A tryptophan near the start of the target's chain is the most distinctive residue of this site, which spans strands, loops and a helical stretch rich in glutamate and aspartate. The target is a bacterial DUF4160 domain-containing protein, and the binder is a 69-residue minibinder with three helices and a short strand. All structures and binding changes here come from computer prediction, not from experiments.

Target sequence: MSYWNYRVIRRYHEESETETFHIHEVYYSDDHNIEAWTASAIAPMGETLPELQEDIEFMAKAFEGPVLVEKSESGKEILVEFEEVIHEEKRQKRRY

Starting binder: QSILEKSLKLRALLRARAAEIGADRLSPSERKAIAAEIIREDADLREDEGNLLRMAFQSGPFIEIKIVQ

In silico complex, binder last:
């Protein structure tokens, strides 16, 4: 059955050389492959305070899945898992 | 009909209605009316499809959807 959930998408900003993390809607096919996602981040919303709280709680589940990034391959956009290269924990900062 | 197709249809109807009245967005009642039309057209409403109504009230009903090609 097709479905959607909230996921975290990482964006890298070349102008400032910074990254930001955002909540997006992500849509899945019957075989659980990502088939679509929202181009922009989603702000939580509800028509009542309890509905807003419920939306925020649903968004919080986005942290249970891997972080995603948009990637261009051959002029096509896809959504793939963000590859982390920092978990060596070798005091990698070295204070520089 | 998939949840993606229902979402795209809802967003298209919301955009068309907003353009018709010259507005940047629709009121909650206008969004509910369009969502109800879509649900009425789908005789077999599933529980997961309740998310379609929720999407009509999210802050980004006019957000573009990127589709994997």
């Amino acid at each position: 059955m097709s479905y959607w959930n909230y996921r975290v998408i990482r964006r890298y900003h070349e102008e400032s050389e910074t990254e930001t993390f955002h909540i997006h809607e992500v849509y899945y096919s019957d075989d659980h492959n990502i088939e679509a996602w929202t181009a922009s981040a989603i702000a939580p919303m509800g028509e009542t305070l309890p509905e807003l709280q419920e939306d925020i709680e649903f968004m919080a589940k986005a942290f249970e899945g891997p972080v995603l990034v948009e990637k261009s391959e051959s002029g096509k956009e896809i959504l793939v898992e963000f590859e982390e290269v920092i978990h060596e924990e070798k005091r990698q900062k070295r204070r520089y | 009909q998939s949840i993606l197709e229902k979402s795209l249809k809802l967003r298209a109807l919301l955009r068309a209605r907003a353009a018709e009245i010259g507005a940047d967005r629709l009121s909650p009642s206008e969004r509910k009316a369009i969502a109800a039309e879509i649900i009425r057209e789908d005789a077999d409403l599933r529980e997961d499809e309740g998310n379609l109504l929720r999407m009509a009230f999210q802050s980004g009903p006019f957000i573009e959807i990127k589709i994997v090609q």

Each round mutates the working design, the best binder so far, and is judged against it.

## Round 1: Q58E

Binder Q58, in a loop, hydrogen bonds to target Y6. What happens when it becomes glutamate?

Result: Predicted binding is greatly reduced, and no reliable complex emerges. The shape hardly changes, so the likely culprit is the new negative charge near target D55. Q58 stays.

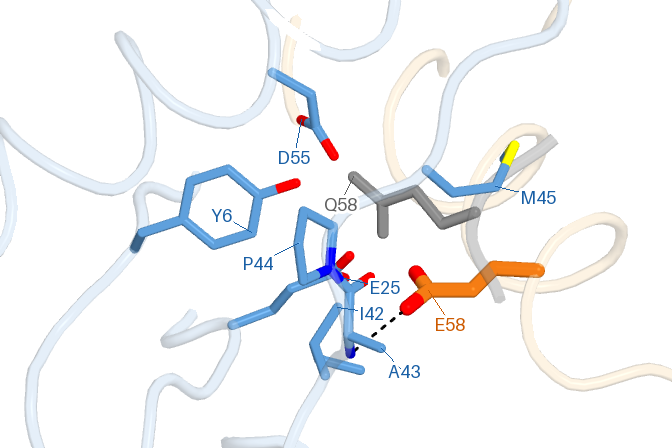
Q58E near target Y6 and D55, with the old side chain gray, the new one orange and target residues blue. Dashes in these pictures mark polar contacts in a single prediction; a bond that most other predictions lack is treated as absent in the text.

## Round 2: M55I

Binder M55, in helix 3, rests against target W4 and Y27. Can isoleucine take its place?

Result: Predicted binding is sharply reduced, leaving the binder's placement uncertain. Isoleucine is also hydrophobic, but it is shorter and branches near the backbone, which probably fits these rings poorly. M55 stays.

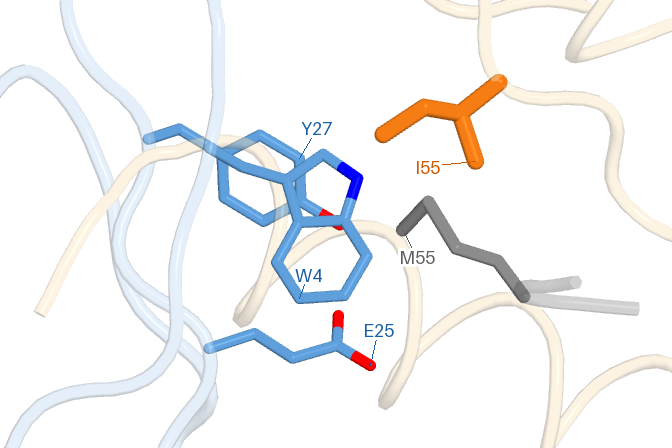
M55I, laid onto the earlier design's pose, with target W4, E25 and Y27.

## Round 3: M55K

How does lysine fare in place of the same methionine, beside target W4 and Y27?

Result: Predicted binding is essentially unchanged, so M55 remains. Lysine touches W4 but not Y27. Taken with round 2, this suggests that a long, unbranched chain matters more here than hydrophobicity alone.

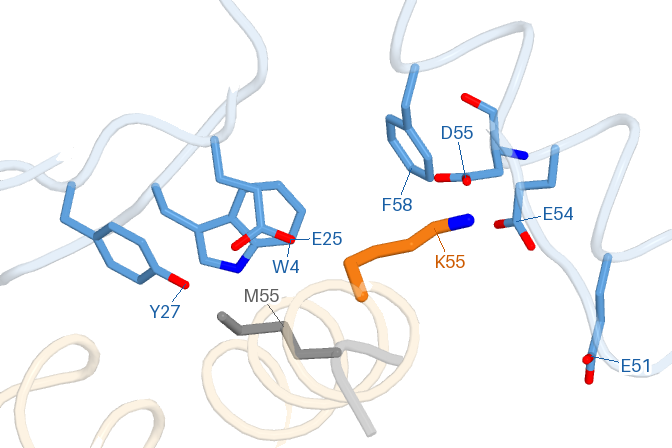
M55K with target W4, E25 and Y27.

## Round 4: R11Y and V68Y

Binder R11, in helix 1, forms a salt bridge with target E25. Binder V68, near the chain's end, pairs its backbone with target E35 and touches W37. What do tyrosines at both positions do?

Result: Predicted binding is reduced, with no dependable docking, and both mutations are dropped. Losing the salt bridge or crowding position 68 could each be responsible.

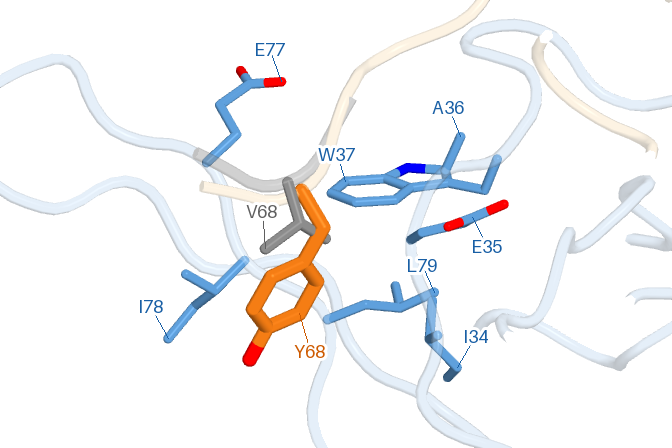
V68Y with target I34, E35, W37 and I78.

## Round 5: L4N and E64I

Binder L4, in helix 1, lies against target Y27, E35 and A36, while binder E64 makes a backbone hydrogen bond with target A39. What follows from asparagine at 4 and isoleucine at 64?

Result: The pair greatly reduces predicted binding and is discarded. No trustworthy complex is found. Asparagine may be too polar for leucine's patch, but the effect of E64I cannot be separated out.

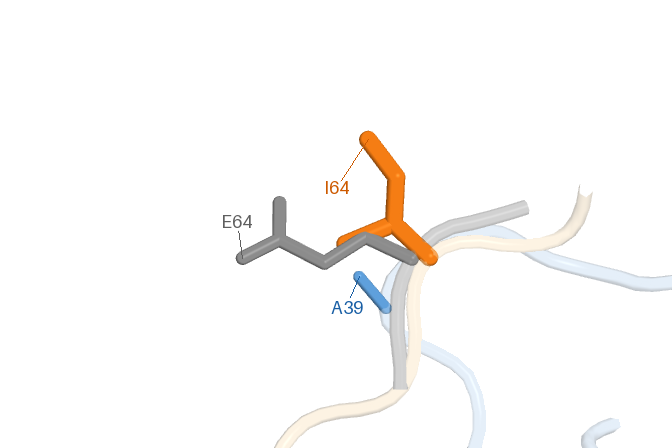
E64I beside target A39.

## Round 6: S59D

Binder S59, a loop residue, only grazes target A43 and M45. Does aspartate make a difference?

Result: Predicted binding is improved, and S59D enters the working design. D59 has no lasting contact with the target. Elsewhere, binder S29 gains a hydrogen bond to target E47, binder K32 a salt bridge to target E51, and binder N51 a backbone hydrogen bond to target W4, while binder I63 leaves target T38. The benefit may be indirect, perhaps through the loop's shape.

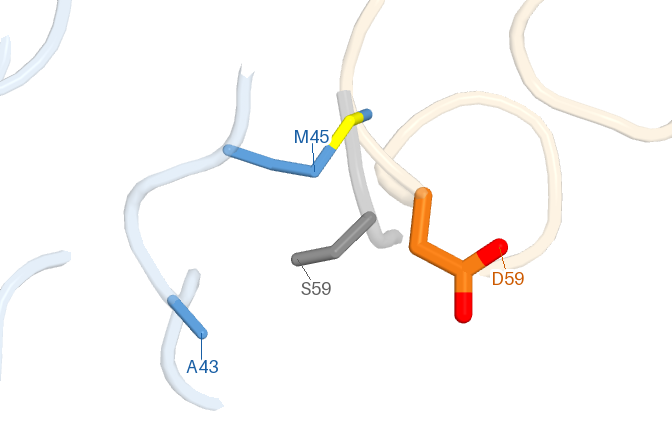
S59D near target A43 and M45.

## Round 7: R54E

Binder R54, in helix 3, leans on target W4 and F58. What does reversing its charge do?

Result: Predicted binding is heavily reduced, and R54 is kept. Glutamate still reaches W4 but loses F58 and sits close to target D55, where like charges probably repel. Binder M55 also slips off W4.

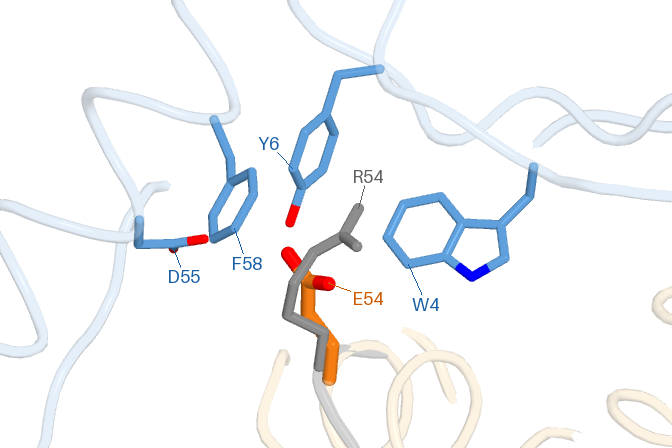
R54E with target W4, D55 and F58.

## Round 8: Q69D

The binder's last residue, Q69, just brushes target K76. What is the effect of aspartate?

Result: Predicted binding is about the same, so Q69 stays. D69 does form a salt bridge with K76, but an ion pair at a mobile, solvated chain end is probably worth little.

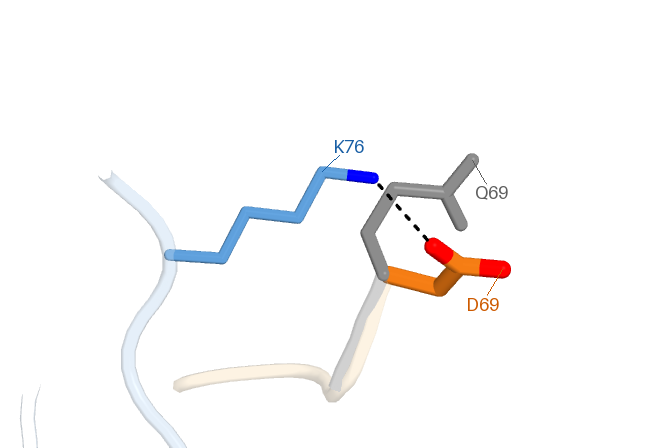
Q69D beside target K76.

## Round 9: R54K

Binder R54 still lies against target W4 and F58. How does lysine compare?

Result: Predicted binding is effectively unchanged, and arginine remains. Lysine keeps both aromatic contacts. Given round 7, the position seems to suit a long, positive side chain of either kind.

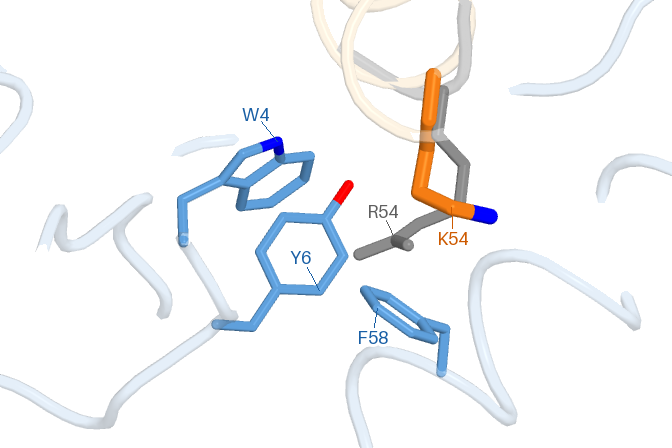
R54K with target W4, Y6 and F58.

## Round 10: K32E and E64R

Binder K32, in helix 2, forms a salt bridge with target E51, and binder E64 pairs with the backbone of target A39. What if both charges are flipped?

Result: Predicted binding is severely reduced, with no convincing arrangement of the two chains. Glutamate at 32 would face target E47 and E51, a plausible source of repulsion, though E64R may contribute. Neither is kept.

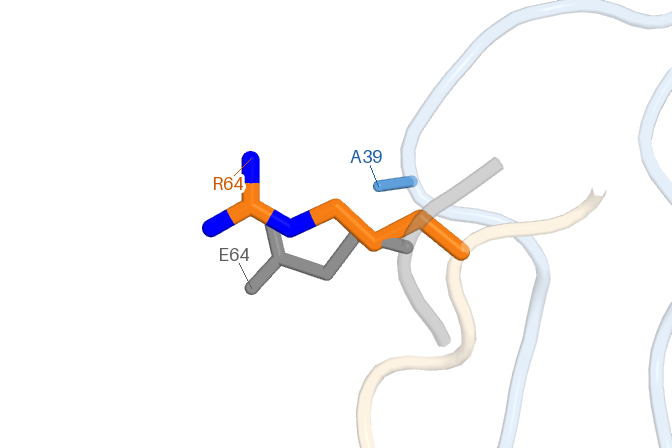
E64R beside target A39.

## Round 11: Q58H

In the current working design, binder Q58 touches target I42 and hydrogen bonds to target D55. What does histidine do here?

Result: Predicted binding is improved, and Q58H is carried forward. Histidine preserves both contacts and adds a hydrogen bond to the backbone of target A43, although binder S29, N51 and M55 lose contacts elsewhere. Its ring can donate a hydrogen bond to D55, which the glutamate of round 1 ordinarily cannot, and its rigidity may give a closer fit than glutamine.

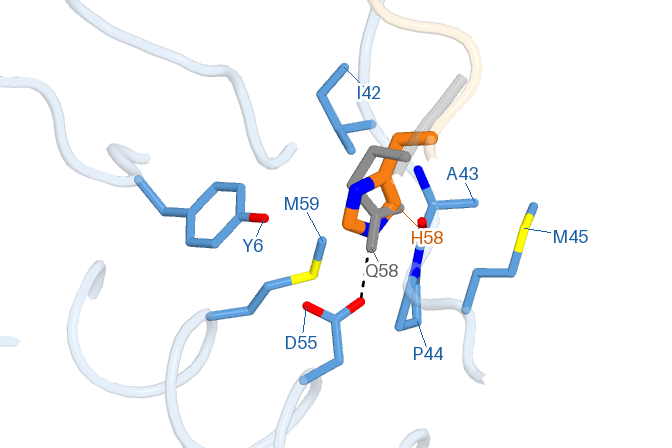
Q58H with target I42, A43, D55 and M59.

## Round 12: F57Q

Binder F57, in helix 3, covers target M45, G46 and E47. What happens when glutamine replaces the ring?

Result: Predicted binding is little changed, so F57 stays. Glutamine touches M45 and hydrogen bonds to its backbone, while binder N51 and M55 regain target W4. These gains may offset the lost ring contacts.

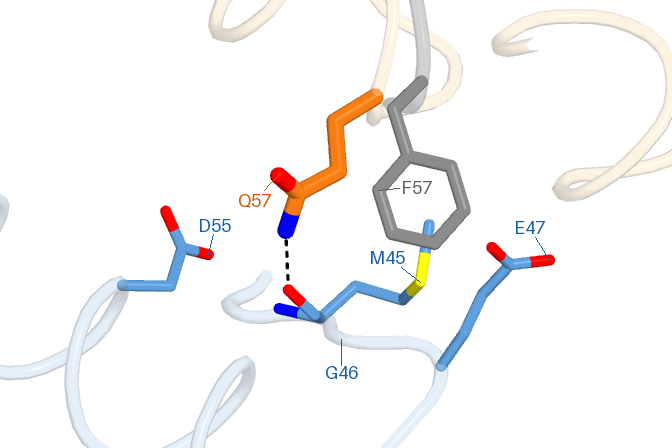
F57Q with target M45, G46 and E47.

## Round 13: L4F and K32L

Binder L4 sits against target Y27, E35 and A36, and binder K32 now pairs with target E47. How do phenylalanine at 4 and leucine at 32 fare?

Result: Predicted binding is much reduced, the binder cannot be placed with confidence, and both are rejected. The ring may be too bulky, and leucine cannot form a salt bridge. Either could explain the loss.

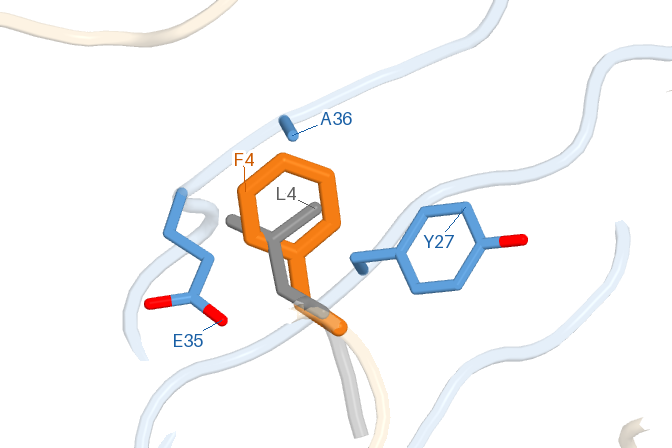
L4F with target Y27, E35 and A36.

## Round 14: F57K and V68I

Binder F57 lies over target M45, G46 and E47, and binder V68 contacts target E35 and W37. What comes of lysine at 57 with isoleucine at 68?

Result: Predicted binding is improved, and both join the working design. K57 keeps contact with M45 and forms a salt bridge with target D55. I68 retains valine's contacts and also reaches target I34 and I78. Binder S29 regains target E47, and binder N51 and M55 return to target W4. Charge pairing and fuller hydrophobic packing may both help, but neither mutation is tested alone.

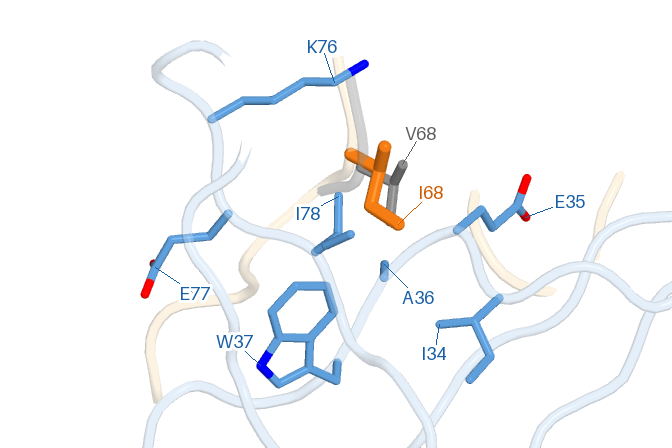
V68I with target I34, E35, W37 and I78.

## Round 15: P28I and I63F

Binder P28, in helix 2, meets target M45 and E47, while binder I63 touches target S40. What do isoleucine at 28 and phenylalanine at 63 do?

Result: Predicted binding is greatly reduced, and the pair is set aside. Both new residues keep the old partners. Binder K57 gains a salt bridge to target E51, and binder H58 loses target M59, but these shifts do not clearly explain the drop.

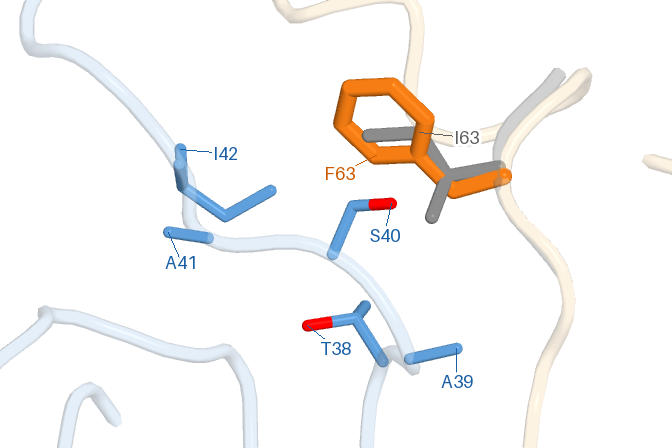
I63F with target T38, S40 and I42.

## Round 16: P28I

What happens if only binder P28, next to target M45 and E47, becomes isoleucine?

Result: Predicted binding is again sharply reduced, so proline stays. I28 touches the same residues, but binder H58 loses target M59 and binder I65 loses target T38. Proline may set the geometry at the start of helix 2. This mutation alone could account for round 15, leaving the effect of I63F unknown.

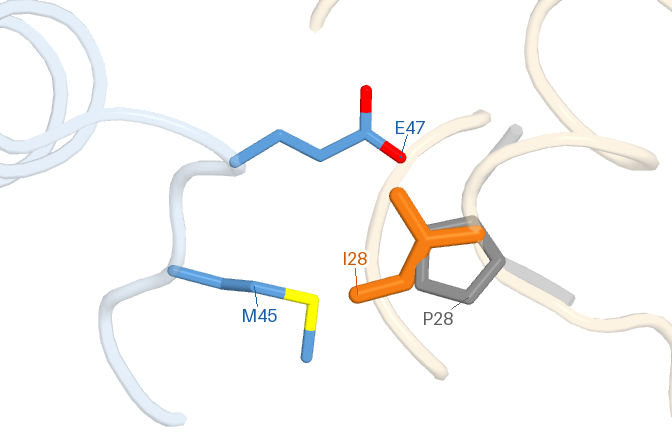
P28I with target M45 and E47.

## Round 17: G50I

Binder G50, in helix 3, has no steady contact with the target. Does adding a side chain matter?

Result: Predicted binding is strongly reduced, and G50 is retained. I50 finds no partner on the target either. Hydrogen bonds from binder R11 to target Y27 and from binder N51 to target W4 disappear, though others shift too. The added bulk may disturb the binder's own packing.

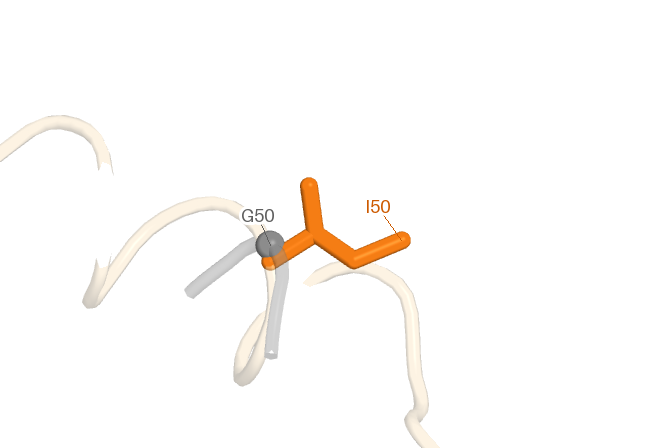
G50I, with no target residue close enough to be drawn.

## What the predictions favor

The best design comes from round 14 and carries F57K, Q58H, S59D and V68I. Its modelled interface is confident, and its predicted binding is greatly improved over the start.

Final binder: QSILEKSLKLRALLRARAAEIGADRLSPSERKAIAAEIIREDADLREDEGNLLRMAKHDGPFIEIKIIQ

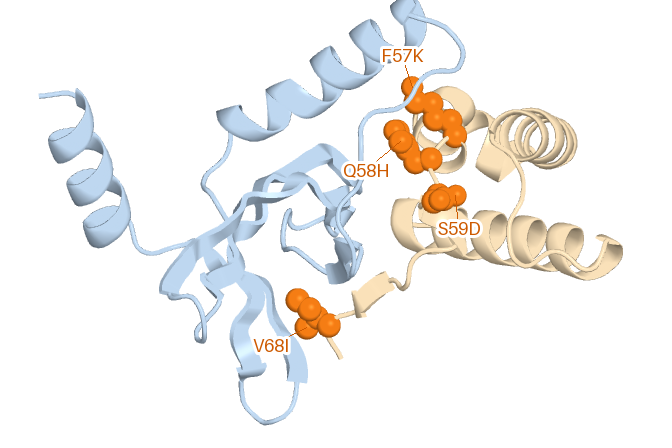
The final complex, with the target pale blue, the binder pale orange and side chains that differ from the start as orange spheres.

Around target W4, the predictions favor long, unbranched side chains: arginine or lysine at binder position 54, and methionine or lysine at 55. The target's acidic residues are met by positive partners, with binder R11 at E25, K32 at E51 and K57 at D55. Histidine at binder position 58 suits the spot between target I42, D55 and M59, and aspartate is preferred to serine at 59.

Binder residues 64, 66 and 68 pair backbones with target A39, W37 and E35, and binder K66 adds salt bridges to target E70 and E77. Medium-sized hydrophobic residues at binder positions 4 and 68 complete the interface, though these positions, like 11, 32 and 64, are only tested in pairs.

The predictions argue against negative charge at binder positions 54 and 58, near target D55, and against isoleucine in place of binder M55, P28 or G50.